How do you grip a protein surface where oily side chains, charged groups and exposed backbone lie side by side? The target here, a DUF659 domain-containing protein, poses that problem across a site made of strands, loops and a stretch of helix. A binder has to cover the nonpolar patches while offering partners to any polar groups it takes away from water.

The target sequence is: MPGSKQLSGRILNEEAEKVIEGMKPKVNNRFVTGQCDGWKNIVKSSIITSTINVEHIPYLLNTCNISDKPKMAKNLLEIVLGEIKYATEVLKVKIVAWCTDVGGDSAKMRWLLVQKFPHLIVVDCWAHQVNLISKY

The starting design, an 89-residue minibinder, is: MRYTVEEIPGKLPYRPGTSRVYIVRDERGNVVAAVVVFDLPEGASVVFIFERRGDRVKPDPLAIDSARVDSLEKIAEIVRKHIEREARR

Predicted starting complex, target first:
């Protein structure tokens, strides 16, 4: 049997398992949106936090440190693909949209994500949304 | 707080067709958000809320599967709930 730690790329512990088990019945088989935010912690480590939303309720999916990786589109895409795979396969959710606000080359990453999942609604331009609001 | 909502022409260039676009203003007339709605086949809606937060606009996507989001009143309520939740953190 392939090792379970290789399947998800996550290290599970007792506290994480309790959070996951509590989350599953609340999100199972629901339509959800996903999102990622990038930020820096006190020691200037680059952190990406991912969340899925069921209606108005956000659920934390993951937090990962990417301090030593460039924020290139390919690196960001790999992270998002991993989160999508986990949410779909483990949490059994129906992802219909994905939003990223991680800085760096995230616009390119969103473009690549749309190429891979043509039916996924991806927000692909900060500048466009700013222009929409500015006109009104 | 009371918000006014106005549908504007669908000028979101990458998602024409079934999307609907709304501008949301506060009581002073300031634009506080833009909202884009996509309808899904199963009667769910994807709602993107582009809330103005100081100098930036952060998109927040919601999947609403309890009812189709098809009225200005529903848009206003969704935005109100979102802004109040974000104010609490």
């Amino acid at each position: 049997m392939p090792g379970s730690k290789q399947l998800s790329g996550r290290i599970l512990n007792e506290e994480a398992e309790k959070v996951i088990e509590g989350m599953k019945p609340k999100v199972n088989n629901r339509f959800v949106t996903g999102q990622c935010d990038g930020w820096k912690n006190i020691v200037k480590s680059s952190i990406i936090t991912s969340t899925i939303n069921v209606e108005h309720i956000p659920y934390l999916l993951n937090t990962c440190n990417i301090s030593d990786k460039p924020k290139m589109a390919k690196n960001l895409l790999e992270i998002v693909l991993g989160e999508i795979k986990y949410a779909t396969e483990v949490l059994k959710v129906k992802i219909v949209a994905w939003c990223t606000d991680v800085g760096g080359d995230s616009a390119k990453m969103r473009w690549l994500l749309v190429q891979k999942f043509p039916h996924l609604i991806v927000v692909d331009c900060w500048a466009h949304q700013v222009n929409l609001i500015s006109k009104y | 707080m009371r918000y006014t909502v106005e549908e504007i022409p669908g000028k979101l260039p990458y998602r024409p067709g079934t999307s609907r676009v709304y501008i949301v203003r506060d009581e002073r007339g300031n634009v506080v958000a833009a909202v884009v709605v996509f309808d899904l086949p199963e009667g769910a809606s994807v709602v993107f809320i582009f809330e103005r937060r100081g100098d930036r606009v952060k998109p927040d996507p919601l999947a609403i599967d309890s009812a189709r989001v098809d009225s200005l009143e529903k848009i206003a309520e969704i935005v109100r709930k979102h802004i109040e939740r974000e104010a609490r953190r």

Every structure here, and every gain, loss or lack of change in binding, is a computed estimate rather than a measurement. Each candidate is made from the parent sequence, meaning the best design so far, and mutations always refer to the binder.

Suppose K58V and A63L were present. Would this become a poorer binder? Yes, it is predicted to be poorer. Both positions lie on the binder's fifth strand. Lys58 forms a salt bridge with target Asp37, which valine cannot do. Leu63 keeps alanine's contacts and also reaches target Val96, but binder Val46 loses its own contact with that residue. Either the missing charge or crowding could be responsible.

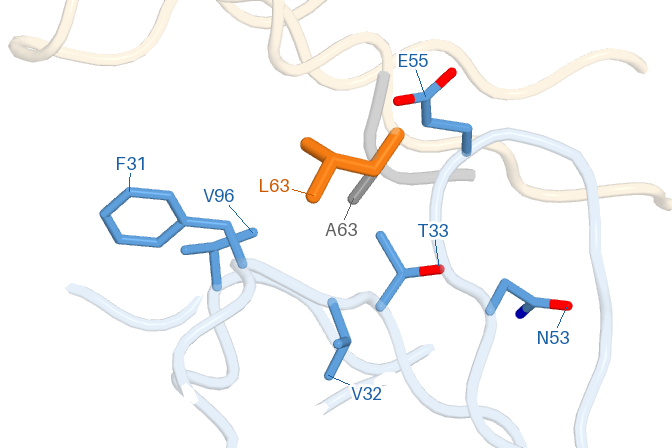
A63L near target Phe31, Val32, Glu55 and Val96, with the old side chain gray, the new one orange and target residues blue. Here and below, any dashes link polar atoms that lie close in one sampled model; the discussion ignores those that don't recur across predictions.

Would K58R help or hurt the interaction? It is predicted to help. Arginine keeps the positive charge and spreads it over a broader group, yet in this model it gives up the salt bridge to target Asp37 and only grazes target Gln35. The contacts do not explain the gain. This candidate becomes the parent sequence.

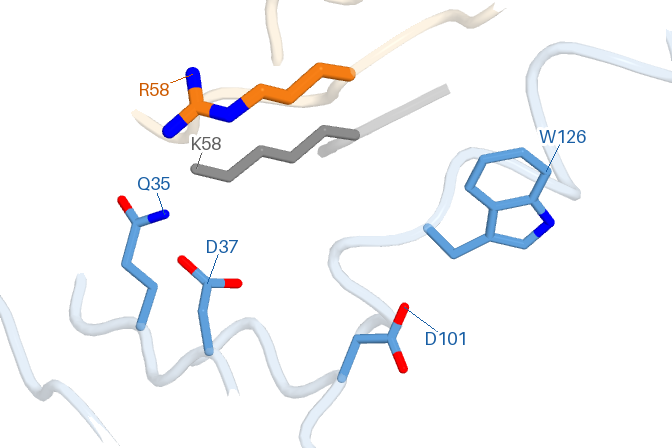
K58R beside target Gln35, Asp37 and Trp126.

Could R56V weaken the interaction? Yes, the prediction is that it does. Neither arginine nor valine at this fifth-strand position holds a lasting contact with the target in these models. The cost may be indirect, perhaps through the binder's charge or local shape, and Arg56 stays.

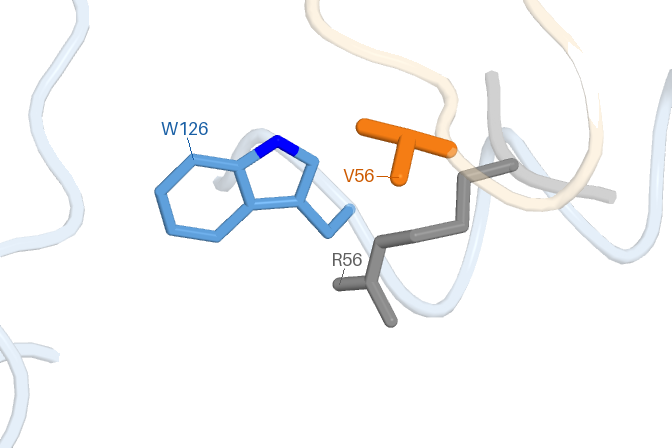
R56V shown with target Trp126.

Does L62G together with R85H leave binding unchanged? No, predicted binding drops sharply. Leu62, on the fifth strand, rests against target His56, while Arg85, on the binder's helix, hydrogen-bonds to that histidine's backbone and touches target Pro58. Glycine leaves only glancing contact, and the shorter His85 makes no lasting one. Both mutations strip support from the same target loop, so their shares cannot be separated.

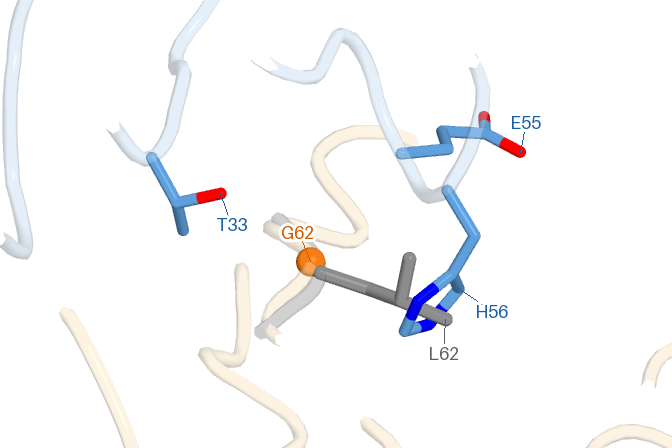
L62G near target Thr33, Glu55 and His56.

Can you tell whether P59V with D65A damages the interface? Yes, modelled binding suffers badly. On the fifth strand, valine supplies the backbone NH that proline lacks, and a backbone hydrogen bond to target Cys125 appears. In the following loop, however, Ala65 loses aspartate's salt bridge to target Arg30, along with a hydrogen bond from its backbone to target Glu55. Those losses plausibly outweigh the new bond.

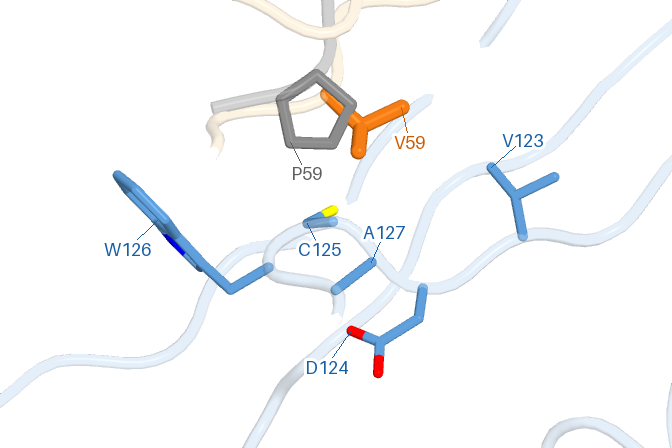
P59V alongside target Val123, Cys125 and Trp126.

Is the effect of V46Y on affinity positive, negative, or null? Strongly negative, by prediction. Val46, on the fourth strand, nestles among target Val96, Ala97 and Ile121. Tyrosine keeps only Val96, the binder shifts, and its Glu42 and Ala44 come away from target Phe31. The ring seems too large for a space that valine fits.

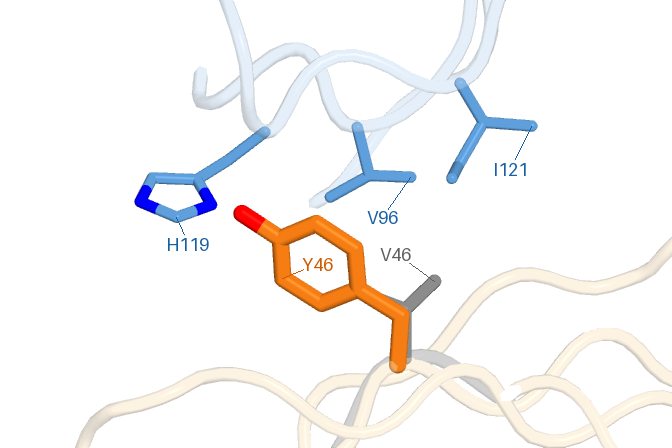
V46Y near target Val96, His119 and Ile121, with the old binder overlaid on the new pose.

Suppose the binder carried P61V and I64L. Would it bind more poorly? Yes, it is expected to be much poorer. Pro61, on the fifth strand, sits against target Thr33, Gln35 and Cys99, and its backbone hydrogen-bonds to target Thr33 and Asn53. Valine loses Gln35 and the Asn53 bond, whereas Leu64 touches target Glu55 just as isoleucine does. That casts suspicion on losing the proline, though neither mutation is tested alone.

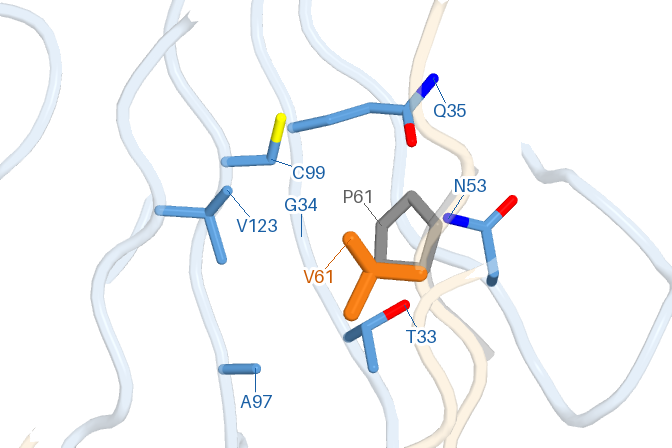
P61V among target Thr33, Gln35, Asn53 and Cys99.

Would L12M with L62V help or hurt? The pair is predicted to hurt a great deal. In a binder loop, Met12 gains contact with target Val123 and His128, where leucine only skims target Gln129. Meanwhile, the shorter Val62 leaves target His56 for Glu55. As with the glycine candidate, a large loss accompanies the removal of Leu62, which suggests that its reach matters.

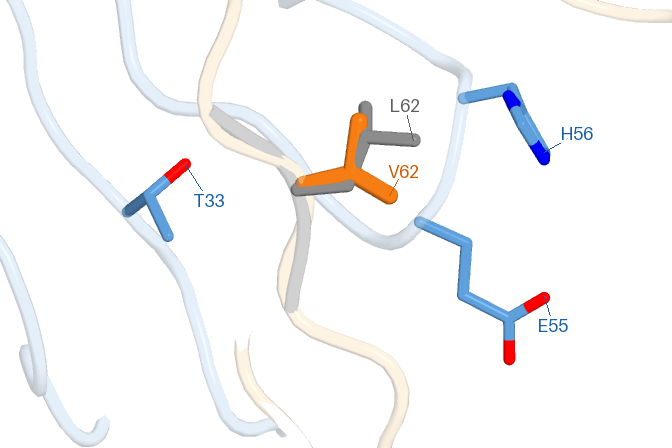
L62V beside target Thr33, Glu55 and His56.

Could R52F with H82A weaken the interaction? Yes, the modelled interaction is far weaker. Unlike arginine, Phe52 on the fourth strand engages target Val130, Asn131 and Ser134, while Ala82 on the helix gives up a faint touch of target His56. The binder shifts, and its Pro61 parts from target Thr33. New nonpolar contact may be a poor bargain if it displaces an existing fit.

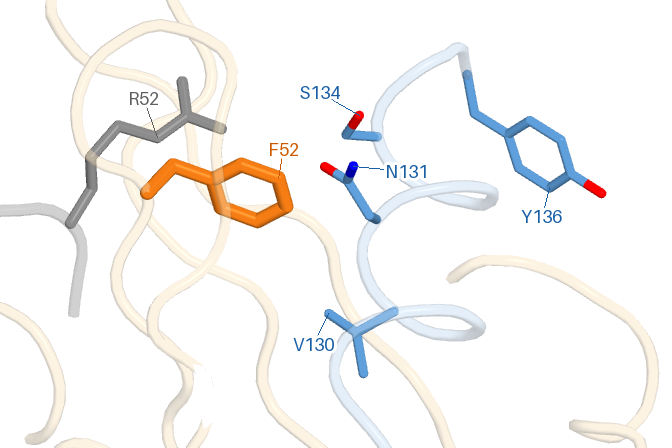
R52F near target Val130, Asn131 and Ser134.

Do V57W and A63L leave binding unchanged? No, computed binding falls steeply. On the fifth strand, Trp57 reaches target Ile133, where valine only brushes target Trp126 and Val130. But the binder moves, and Leu63 ends up against target His56, losing alanine's contacts with target Phe31 and Val32 and its backbone hydrogen bond with target Glu55. This strand probably cannot take so much added bulk in its original position.

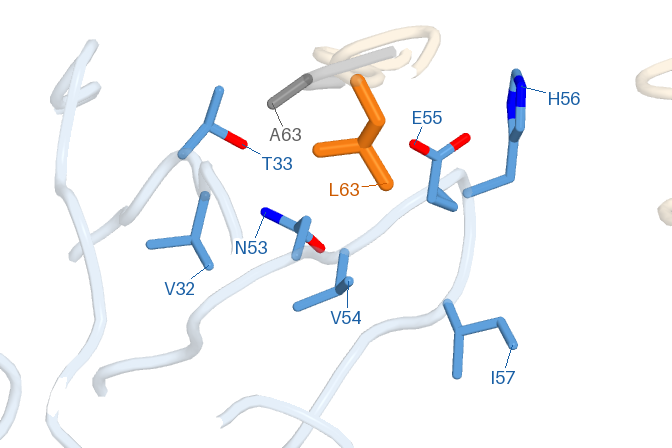
A63L shown with target Val32, Glu55 and His56.

Can you tell whether V57Y alone damages the interface? Yes, binding is predicted to suffer. Like tryptophan, tyrosine leans on target Ile133, and no other contact is clearly lost, so the contacts leave the decline unexplained. Neither candidate with a large ring here is kept, and the parent sequence still carries only K58R.

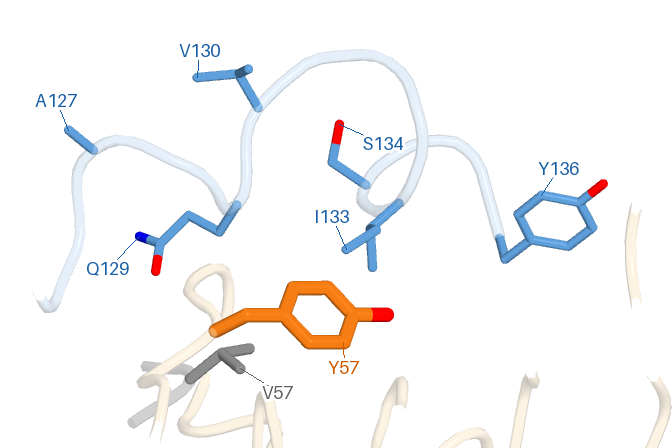
V57Y near target Ala127, Val130 and Ile133.

Is the effect of G10A with P59V positive, negative, or null? Positive, for predicted affinity. Binder loop position 10 has no lasting target contact before or after. Val59 again keeps proline's contact with target Cys125 and adds a backbone hydrogen bond to it, this time with binder Asp65 intact. That bond is the likeliest benefit, although alanine could help by stiffening its loop. The comparison also points toward D65A as the earlier liability. G10A and P59V both join the parent sequence.

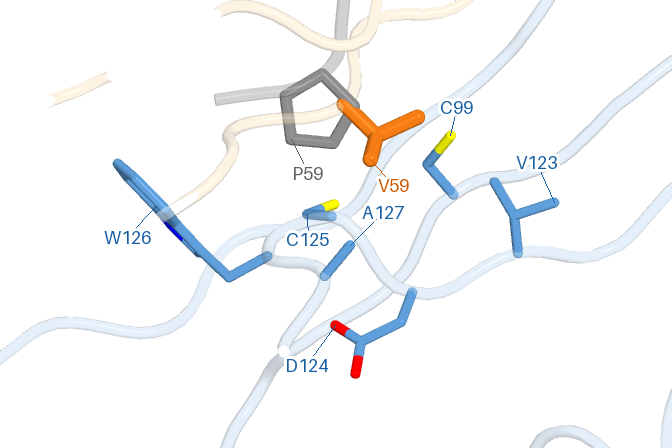
P59V beside target Cys99, Cys125 and Ala127.

Suppose V36A and A44V were present. Would the binder be poorer? No, it is predicted to be better. Position 36, on the third strand, holds no lasting target contact in either form. Position 44, on the fourth, meets target Phe31 in both, and valine offers that ring more nonpolar surface. A snugger fit is plausible, though the contacts cannot assign the credit. Both mutations are carried forward.

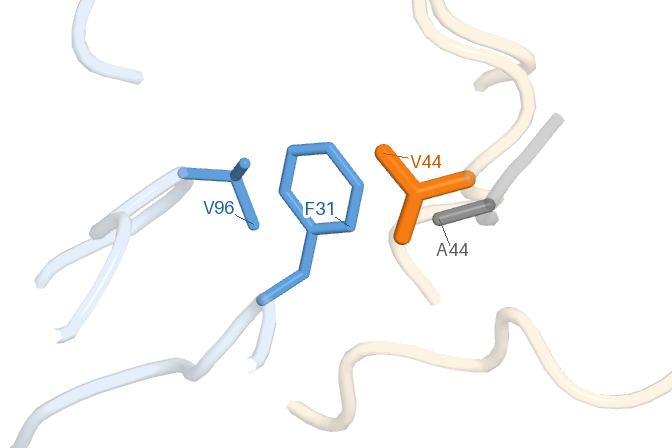
A44V near target Phe31 and Val96.

Would the reversal R58K help or hurt? Neither, really, according to the prediction. In the current parent sequence, Arg58 forms a salt bridge with target Asp37 and lies against target Trp126. Lysine keeps the tryptophan contact but loses the bridge, while binder Arg56 gains one with target Asp101, perhaps in compensation. Arginine stays, though its earlier advantage seems to depend on the surrounding sequence.

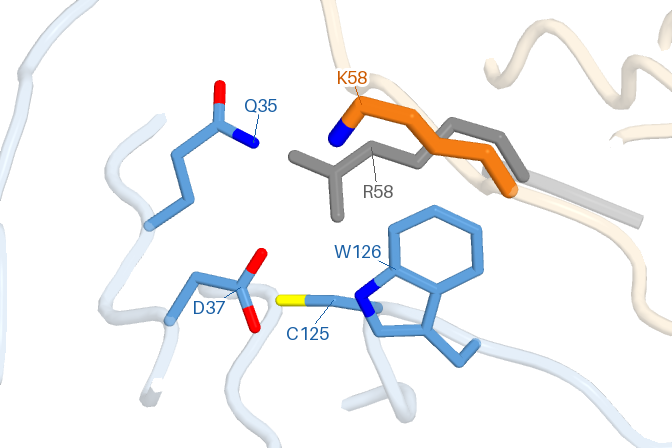
R58K shown with target Asp37 and Trp126.

Could L40M with F48I weaken the interaction? Yes, it is expected to. Phe48, on the fourth strand, spans target Ala97, Cys99, Ile121 and Val123, whereas isoleucine only skims the last two. On the third strand, Met40 loosens leucine's contact with target Val96. Both mutations thin the cover over the target's nonpolar strands, which probably accounts for the decline.

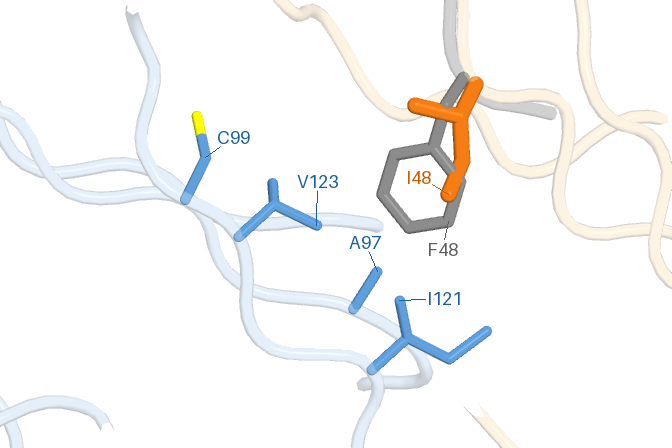
F48I among target Ala97, Cys99, Ile121 and Val123.

Does V31I with E51F leave binding unchanged? No, predicted binding goes down a long way. The binder's loop residue Val31 touches target Ile133 and Tyr136, and isoleucine keeps only the tyrosine. On the fourth strand, Phe51 finds no lasting partner, where glutamate grazes target Ile133. Binder Val57 also loses its backbone hydrogen bond with target Ala127, so the pair may unsettle this end of the interface.

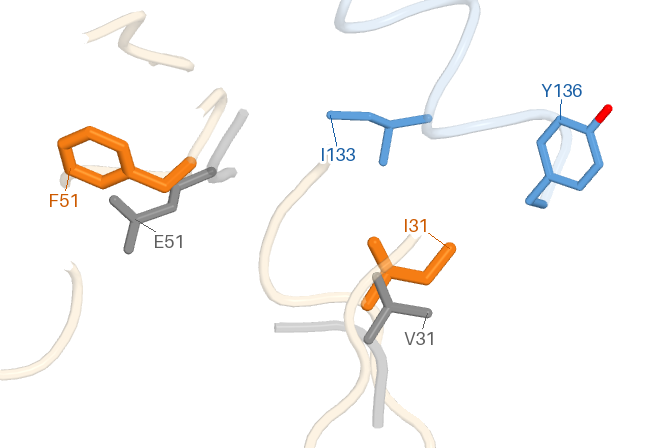
V31I and E51F near target Ile133 and Tyr136.

Can you tell whether I23T damages the interface? Modelled binding holds about steady. Ile23, on the second strand, rests against target Tyr136, while the smaller, more polar threonine merely brushes target Leu132. The lost contact seems dispensable, perhaps because binder Ile8 and Val31 also cover that tyrosine. With no gain, the parent sequence keeps isoleucine.

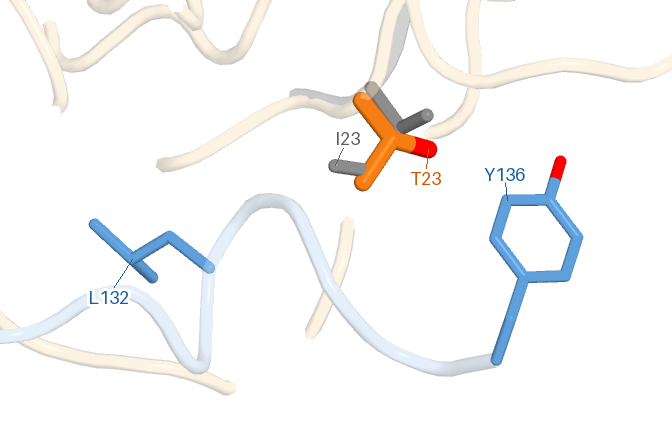
I23T beside target Leu132 and Tyr136.

Is the effect of V44A with K81E positive, negative, or null? The computed effect on affinity is heavily negative. Ala44 still touches target Phe31, though with a smaller side chain. On the helix, Glu81 replaces lysine's packing against target His56 with a hydrogen bond. Elsewhere, binder Asp65 loses its salt bridge to target Arg30, and binder Pro61 its bond to target Asn53. Either mutation could cause this wider loosening.

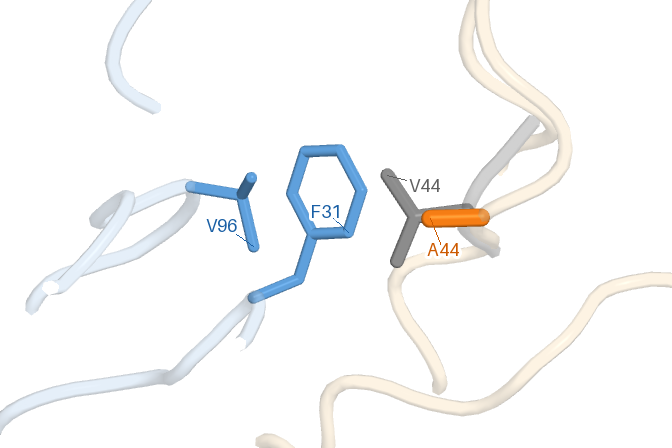
V44A shown with target Phe31 and Val96.

Suppose Y14L and H82T were introduced. Would the binder be poorer? Yes, the prediction is a poorer one. In its loop, Leu14 keeps tyrosine's contact with target Val123 and adds target Ile121, and Thr82 turns a faint touch of target His56 into a hydrogen bond. However, binder Phe38 loses target Ile121, Phe48 loses target Cys99, and Pro61 loses its bond to target Asn53. The local gains appear to cost more than they bring.

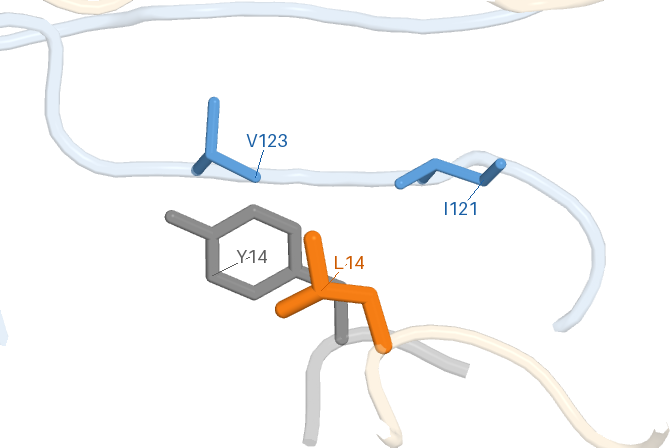
Y14L near target Ile121 and Val123.

The best design overall carries G10A, V36A, A44V, K58R and P59V. It is predicted to bind far better than the starting design, and its interface is modelled with confidence.

Its sequence is: MRYTVEEIPAKLPYRPGTSRVYIVRDERGNVVAAVAVFDLPEGVSVVFIFERRGDRVRVDPLAIDSARVDSLEKIAEIVRKHIEREARR

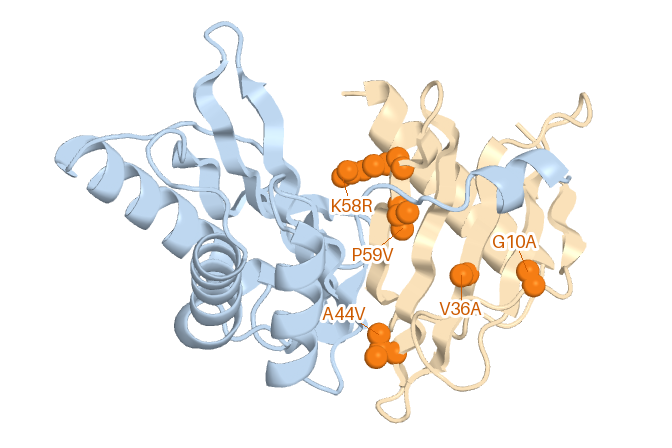
The whole final complex, with the target pale blue, the binder pale orange and side chains that differ from the start as orange spheres.

What, then, does this target want from a binder? The predictions favor an extended fifth strand that satisfies the target's backbone: binder Val57 pairs with target Ala127, Val59 with target Cys125, and Ala63 with target Glu55. They favor a free backbone NH at position 59 but proline at 61, with compact side chains at 57 and 63.

Beside that strand, they favor nonpolar side chains of well-matched size: valine at 44 against target Phe31, valine at 46 against target Val96 and Ile121, leucine at 40, and a broad phenylalanine at 48. Around these sit binder Asp65 facing target Arg30, a positive residue at 58 near target Asp37 and Trp126, and binder Arg56. The binder's Leu62, Lys81 and Arg85 hold the loop around target His56.

The predictions disfavor large rings at binder positions 46 and 57, leucine at 63, a shorter side chain at 62, and the removal of charged partners. Many of these preferences come from paired mutations and remain inferences. Throughout, a new contact is most promising when the existing backbone bonds and nonpolar fit survive it.